# Side-chain substitutions in a minibinder against a lipocalin-like protein

The target was a lipocalin-like domain-containing protein from Neisseriales.

Target sequence: MEYPMGEHPSGLIMYSQDGHMSVQIMLANRPRFHSDQLHEKTAEEVSQAARGYFAYSGLYEIEVLESAEQPDGEVVHGLVTHHMVNSLFPNWEGRSLIRQMRLQDDLLELSTCQAGMYKGRMMTTHLVWRRNQYQHALHQLAGQSFELINA

Starting binder sequence: LSSFEEVLEAALRAARRALERARERKREGSPRRLRYVYTEEYRDEDGEIIGRMRLVAIYDERDRLSYTLTVEYYRDDGPRVYVREGEQ

No experiment lies behind these results; structures and binding effects alike were predicted by computation.

## 1. T39→K

The starting binder served as the first template, the design against which a substitution was judged. T39, on its first strand, had no assignable contacts because the complex could not be modelled reliably.

Versus the template, T39→K was predicted to bind worse. The lysine design could not be placed reliably either, so no contact explained the difference.

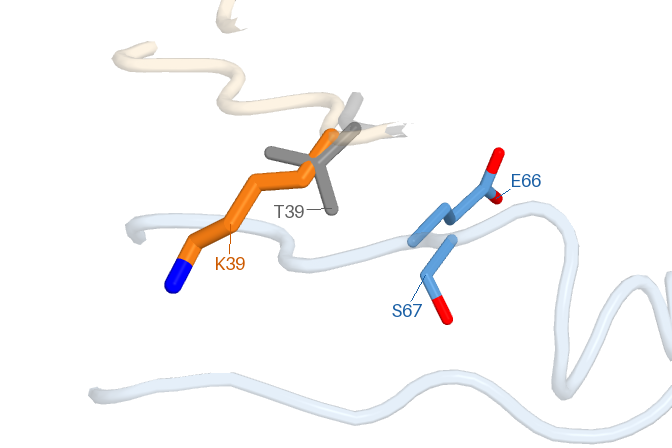
T39→K near target E66 and S67, with the old side chain gray, the new one orange and target residues blue. The close-ups each come from a single predicted structure, whose polar contacts are dashed; the text follows the consensus of the predictions, so the two can differ.

## 2. R25→L

R25, on the binder's first helix, likewise had no known partner. Leucine replaced its long, charged side chain with a compact hydrophobic one.

The prediction flagged R25→L as probably far tighter than the template. The binder now adopted a defined pose, its first strand paired with a target strand and L25 resting against target V64. Covering that valine with a nonpolar group plausibly anchored the helix. This design became the template.

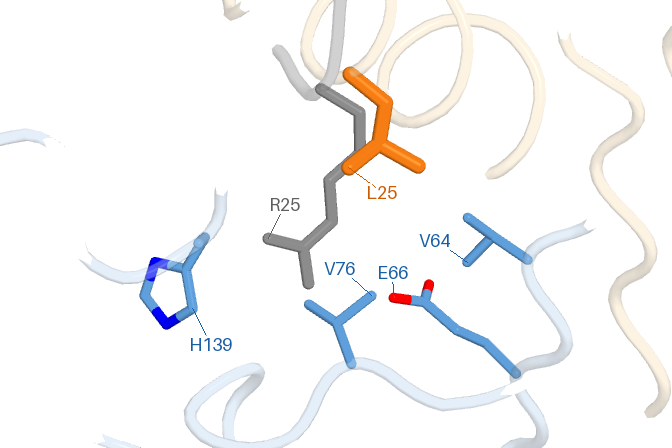
R25→L with target V64, E66, V76 and H139.

## 3. G29→L/Y38→H/E40→R

Binder G29, in the first helix, only grazed target Q17, Q140 and A142. On the binder strand, Y38 lay against target E66, S67 and A68, and E40 against target A68.

In the G29→L/Y38→H/E40→R design, modelled binding was far weaker than in the template. The binder shifted, and L25 lost target V64. L29 met target I62 and made a backbone hydrogen bond to target Y60, H38 kept only faint contacts, and R40 formed a salt bridge with target E69. The new interactions apparently did not repay those lost, but no single substitution could be blamed.

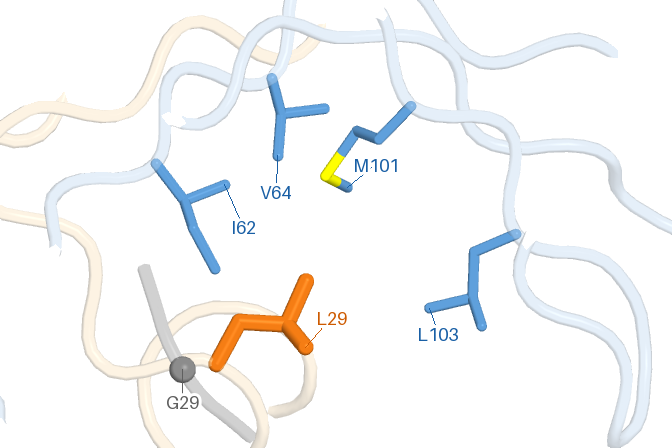
G29→L with target I62, V64, M101 and L103, the template overlaid on this design's pose.

## 4. R35→V

Binder R35 joined the two strands through backbone hydrogen bonds with target I62 and V64, while its side chain lay along target E63 and formed a salt bridge with it.

With R35→V made, recognition of the target was expected to deteriorate sharply. No dependable pose remained. Valine generally suits strands, so the likelier cause was the loss of arginine's charge and reach.

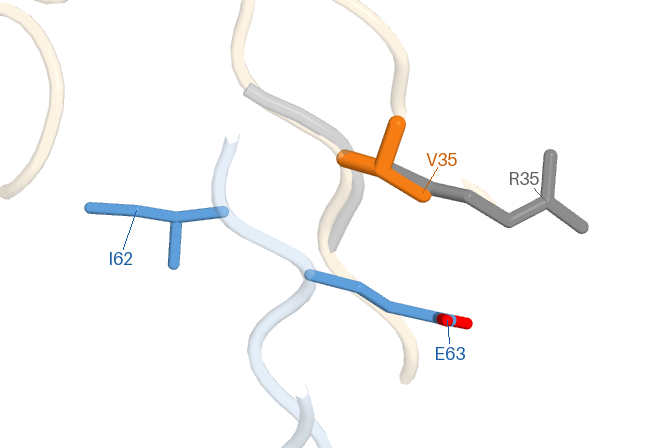
R35→V overlaid on the template's pose, beside target I62 and E63.

## 5. Y38→E

Y38, on the binder strand, covered target E66, S67 and A68, where the target strand runs into a loop.

When Y38→E was applied to the binder, predicted binding went down steeply. The complex could no longer be modelled with confidence. A carboxylate here would sit near target E66, so charge repulsion probably compounded the loss of packing.

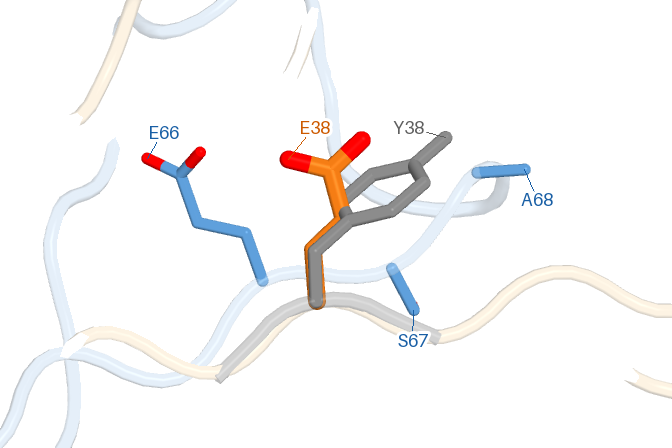
Y38→E overlaid on the template's pose, beside target E66, S67 and A68.

## 6. L25→G

Binder L25 connected the helix to target V64. Glycine removed the side chain altogether.

Versus the template, L25→G was computed to bind far worse. G25 had no lasting contact with the target, the pose moved, and binder R35 lost its salt bridge to target E63. The leucine therefore seemed to help position the wider interface, although glycine may also have loosened the helix.

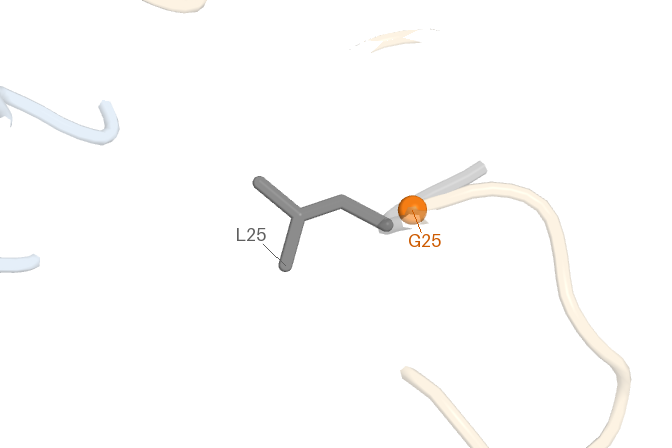
L25→G, with the template overlaid on this design's pose.

## 7. R35→S

Serine, small and polar, replaced the strand arginine that paired with target E63.

R35→S was flagged in the prediction as probably far looser than the template, and no reliable pose emerged. Polarity alone appeared insufficient: a serine hydroxyl can form hydrogen bonds, but it is uncharged and stays close to the backbone.

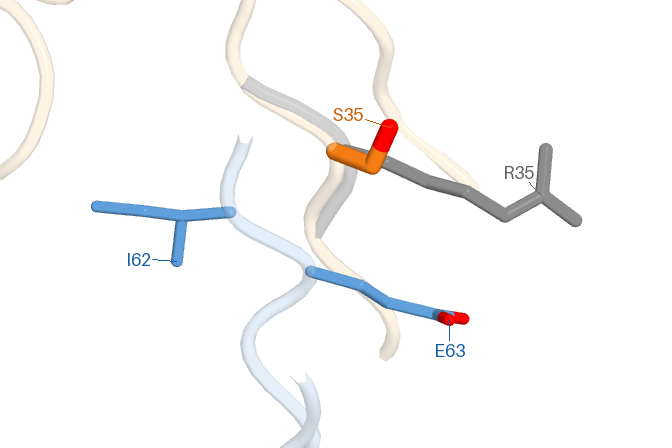
R35→S overlaid on the template's pose, beside target I62 and E63.

## 8. G29→L

Binder G29, with its faint contacts to target Q17, Q140 and A142, was now changed on its own.

In the G29→L design, predicted binding was stronger than in the template. L29 nestled against target I62 and L141. The backbones of binder L29 and S30 hydrogen-bonded to target Y60, and binder E28 gained backbone hydrogen bonds with target L141 and A142, although binder V37 lost contact with target E63.

Leucine probably filled a hydrophobic space between the target's strand and loop. The loss in design 3 thus seemed to require one or both of its other substitutions. G29→L joined R25→L in the template.

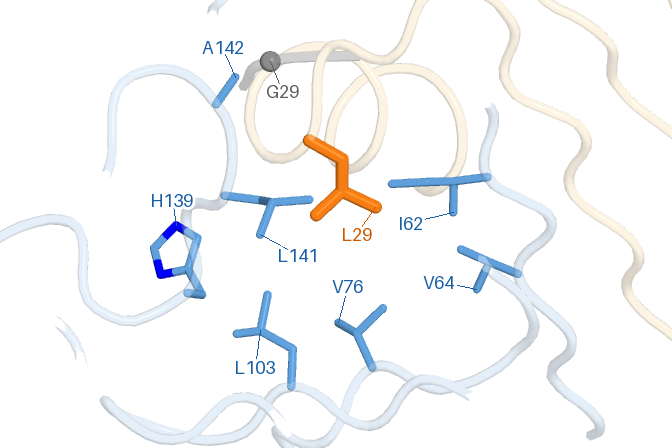
G29→L among target I62, V64, V76, L103 and L141.

## 9. E28→M/L29→Y/V37→L

In the binder helix, E28 touched target H139 and bonded to the backbone of target L141 and A142, while L29 lay against target I62 and L141. Strand residue V37 touched target L65 and paired with the backbone of target V64 and E66.

With E28→M/L29→Y/V37→L made, recognition was predicted to deteriorate greatly. L37 preserved the strand pairing and Y29 additionally reached target V76 and L103, but the hydrogen bonds from binder positions 28 and 29 disappeared. Tyrosine's bulk may have displaced the target loop, though the three effects were not separated.

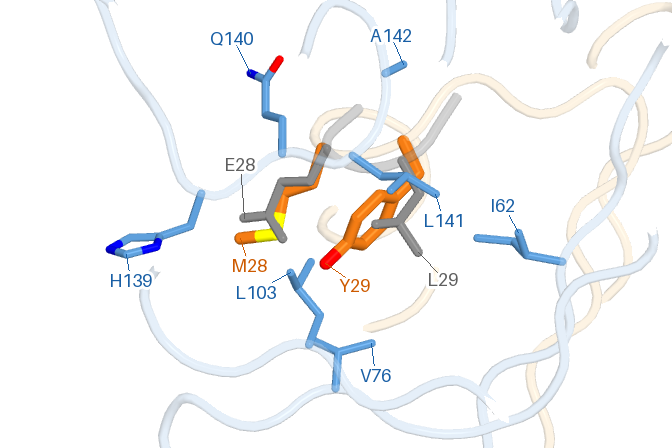
L29→Y and E28→M with target I62, V76, L103 and H139 through A142.

## 10. R33→P

R33, at the start of the binder strand, leaned on target E61 and shared a backbone hydrogen bond with target I62.

When R33→P was applied, computed binding went down. P33 still touched target E61, but the bond to I62 was gone, as were those from binder E28 and L29. Proline has no amide hydrogen and restricts the backbone, which probably disturbed the strand pairing.

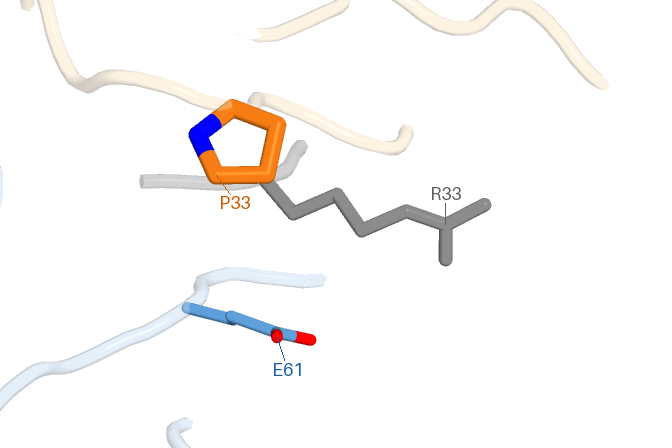
R33→P beside target E61.

## 11. Y36→Q

Y36, on the binder strand, lay across target V64 and E66 and hydrogen-bonded to the latter.

Versus the template, Y36→Q was predicted to bind far worse. Q36 kept a hydrogen bond to target E66 but lost the packing, and binder E28 lost its bonds to the target loop. The ring's broad surface seemed to supply something that a hydrogen bond alone could not.

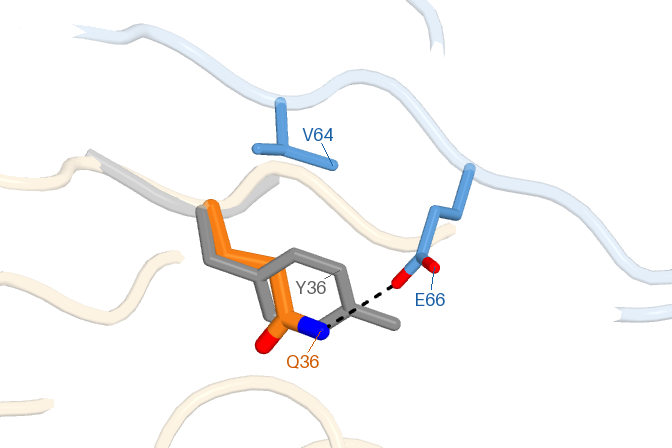
Y36→Q with target V64 and E66.

## 12. Y38→R

In the current template, binder Y38 rested on target E66 and S67. Arginine exchanged its ring for a flexible, positively charged chain.

The prediction marked Y38→R as probably indistinguishable from the template. R38 retained both contacts and added a salt bridge with target E66. A ring was apparently dispensable here, while the costs of desolvating and ordering arginine may have cancelled the gain from the ion pair. The template kept Y38.

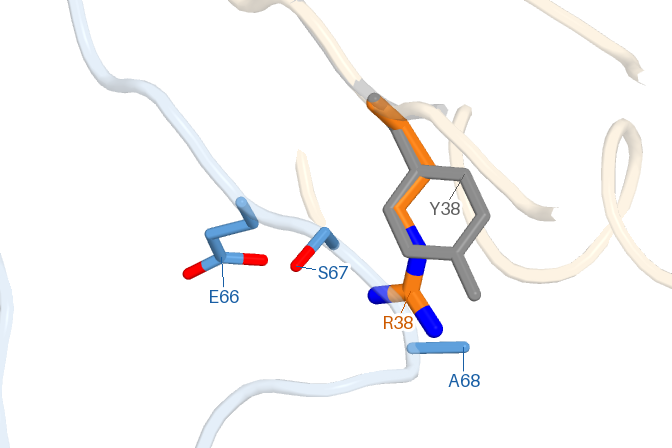
Y38→R with target E66, S67 and A68.

## 13. E28→D/R35→M/Y38→I

Binder E28 held the target loop at H139, L141 and A142. Along the binder strand, R35 paired with target E63, and Y38 covered target E66 and S67.

In the E28→D/R35→M/Y38→I design, the modelled association was far weaker than in the template. Without a trustworthy pose, no new contacts could be read. Removal of R35 was a plausible cause given designs 4 and 7, but the other substitutions could also have contributed.

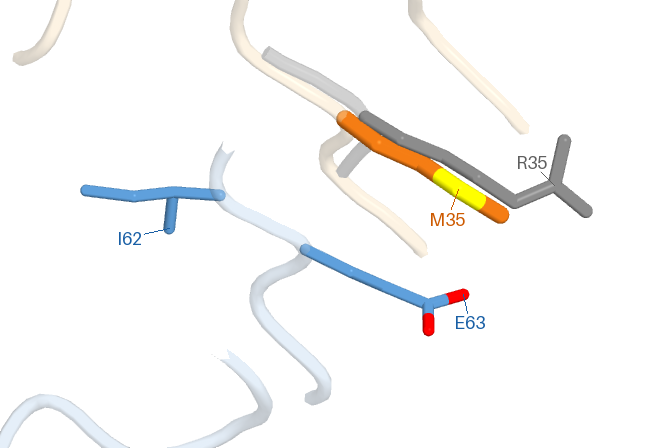
R35→M from this design overlaid on the template's pose, beside target I62 and E63.

## 14. L34→K/R35→E/Y38→T

All three positions lay on the binder strand: L34 against target I62, R35 against target E63, and Y38 against target E66 and S67.

With L34→K/R35→E/Y38→T made, recognition was expected to deteriorate severely. The binder could not be placed with confidence. In the template's pose, E35 would face a like charge and K34 would bring a charge to a hydrophobic contact. Either could have been costly, as could the smaller T38.

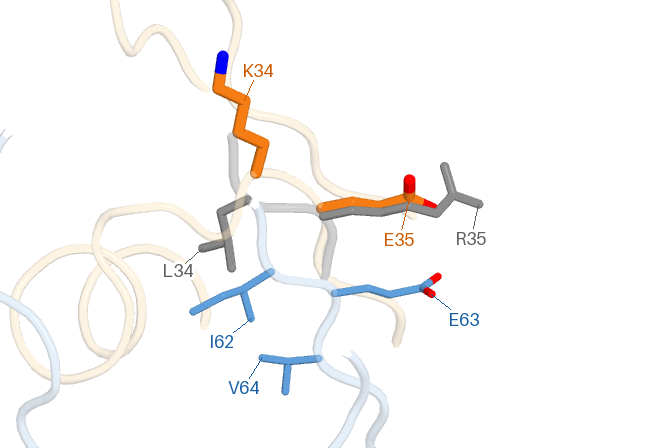
R35→E and L34→K overlaid on the template's pose, beside target I62, E63 and V64.

## 15. L25→E

In this template, binder L25 reached from the helix to both V64 and V76 of the target.

When L25→E was applied, predicted binding fell sharply, and no well-defined complex remained. Glutamate is comfortable in helices, so its charge beside two valines was the likelier problem. Together with arginine and glycine, it suggested that this position needed nonpolar bulk.

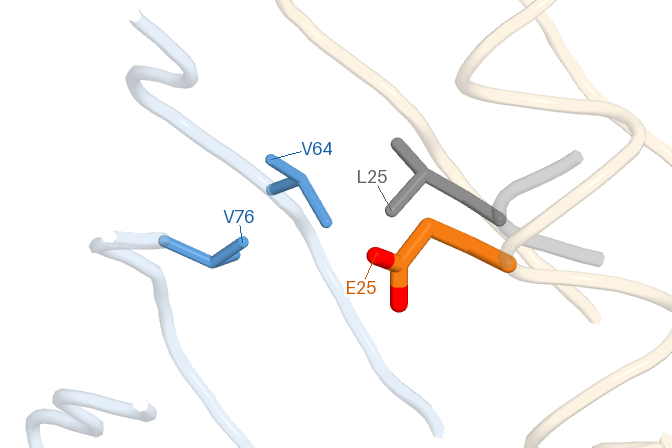
L25→E overlaid on the template's pose, beside target V64 and V76.

## 16. R32→W/R33→I/E41→L

Binder R32, in the loop before the strand, touched target L59 and bonded to the backbone of target Y60. R33 touched target E61 and paired with target I62. Farther along the binder strand, E41 sat near the like charge of target E69.

Versus the template, R32→W/R33→I/E41→L was predicted to bind better. W32 kept the old contacts and spread onto target E61 and H83. I33 preserved the backbone bond that proline had lost, and L41 settled against target E69. Broader packing, a strand-favoring residue and relief of repulsion could each have helped, but none was tested alone. All three entered the template.

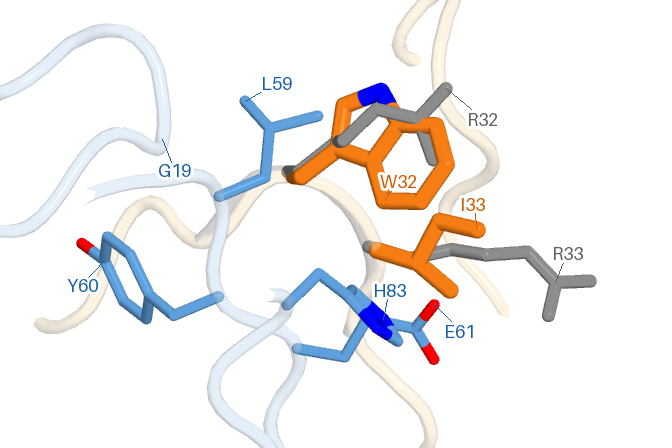
R32→W and R33→I with target G19, L59, Y60, E61 and H83.

## 17. E28→K

Binder E28 lay against target H139 and hydrogen-bonded through its backbone to target L141 and A142. Lysine reversed the charge at this helix position.

E28→K was flagged by the calculation as probably looser than the template. K28 merely brushed target H139 and Q140, and the backbone bonds vanished, although binder W32 gained contact with target G19. The glutamate side chain may have helped hold the target loop where the backbones could meet.

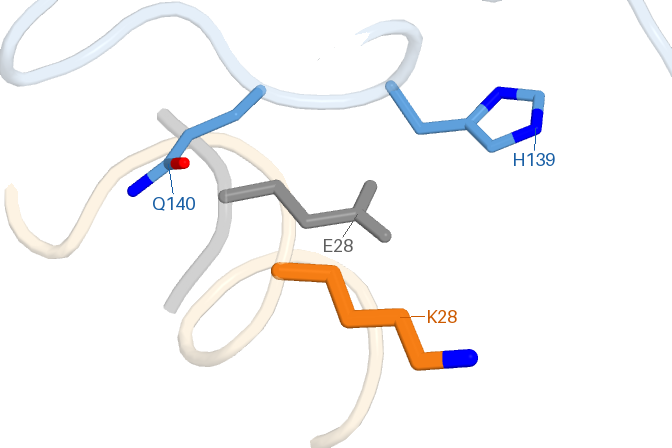
E28→K with target H139 and Q140.

## 18. R35→M

Binder R35, still paired with target E63, was changed to methionine with no accompanying substitution. This kept a long, flexible side chain while removing the charge.

In the R35→M design, predicted binding was far weaker than in the template, and no credible pose was found. Length alone did not appear to replace arginine, which pointed to the salt bridge as its main contribution.

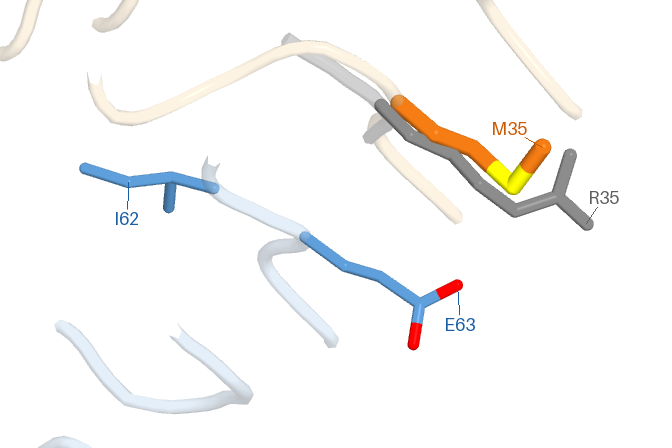
R35→M overlaid on the template's pose, beside target I62 and E63.

## The final design and what the target favors

Design 16 was the best overall. It carried R25→L/G29→L/R32→W/R33→I/E41→L, had a confidently modelled interface and was predicted to bind far better than the start.

Final binder sequence: LSSFEEVLEAALRAARRALERARELKRELSPWILRYVYTELYRDEDGEIIGRMRLVAIYDERDRLSYTLTVEYYRDDGPRVYVREGEQ

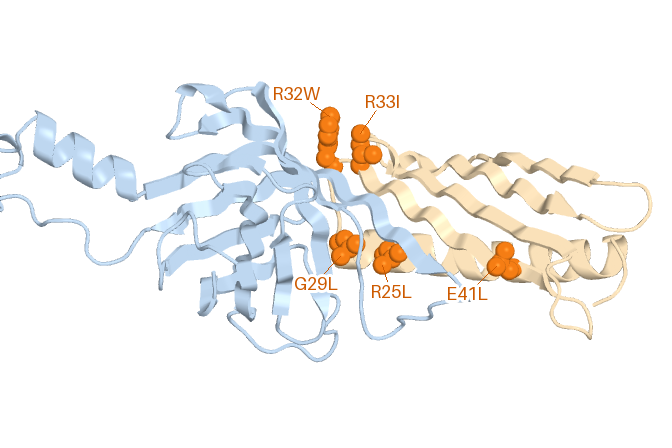
The whole final complex, with the target pale blue, the binder pale orange and side chains that differ from the start as orange spheres.

The predictions favored a binder that paired its backbone with the target from Y60 to A68, through binder positions 32, 33, 35, 37 and 39. Because this stretch and the adjoining loop are acidic, binder R35, R21 and R43 could form salt bridges with target E63, E66 and E69, respectively. Of these arginines only R35 was varied, and it tolerated none of the replacements tried. Binder position 36 preferred tyrosine to glutamine, whereas 38 accepted tyrosine or arginine. Binder W32, I33 and L41 were favored as a group.

On the helix, the predictions favored leucine at 25, against target V64 and V76, and at 29, against target I62 and L141, with glutamate at 28 beside the target loop. They disfavored charge or glycine at binder position 25, lysine at 28, proline at 33, loss of arginine at 35 and glutamate at 38.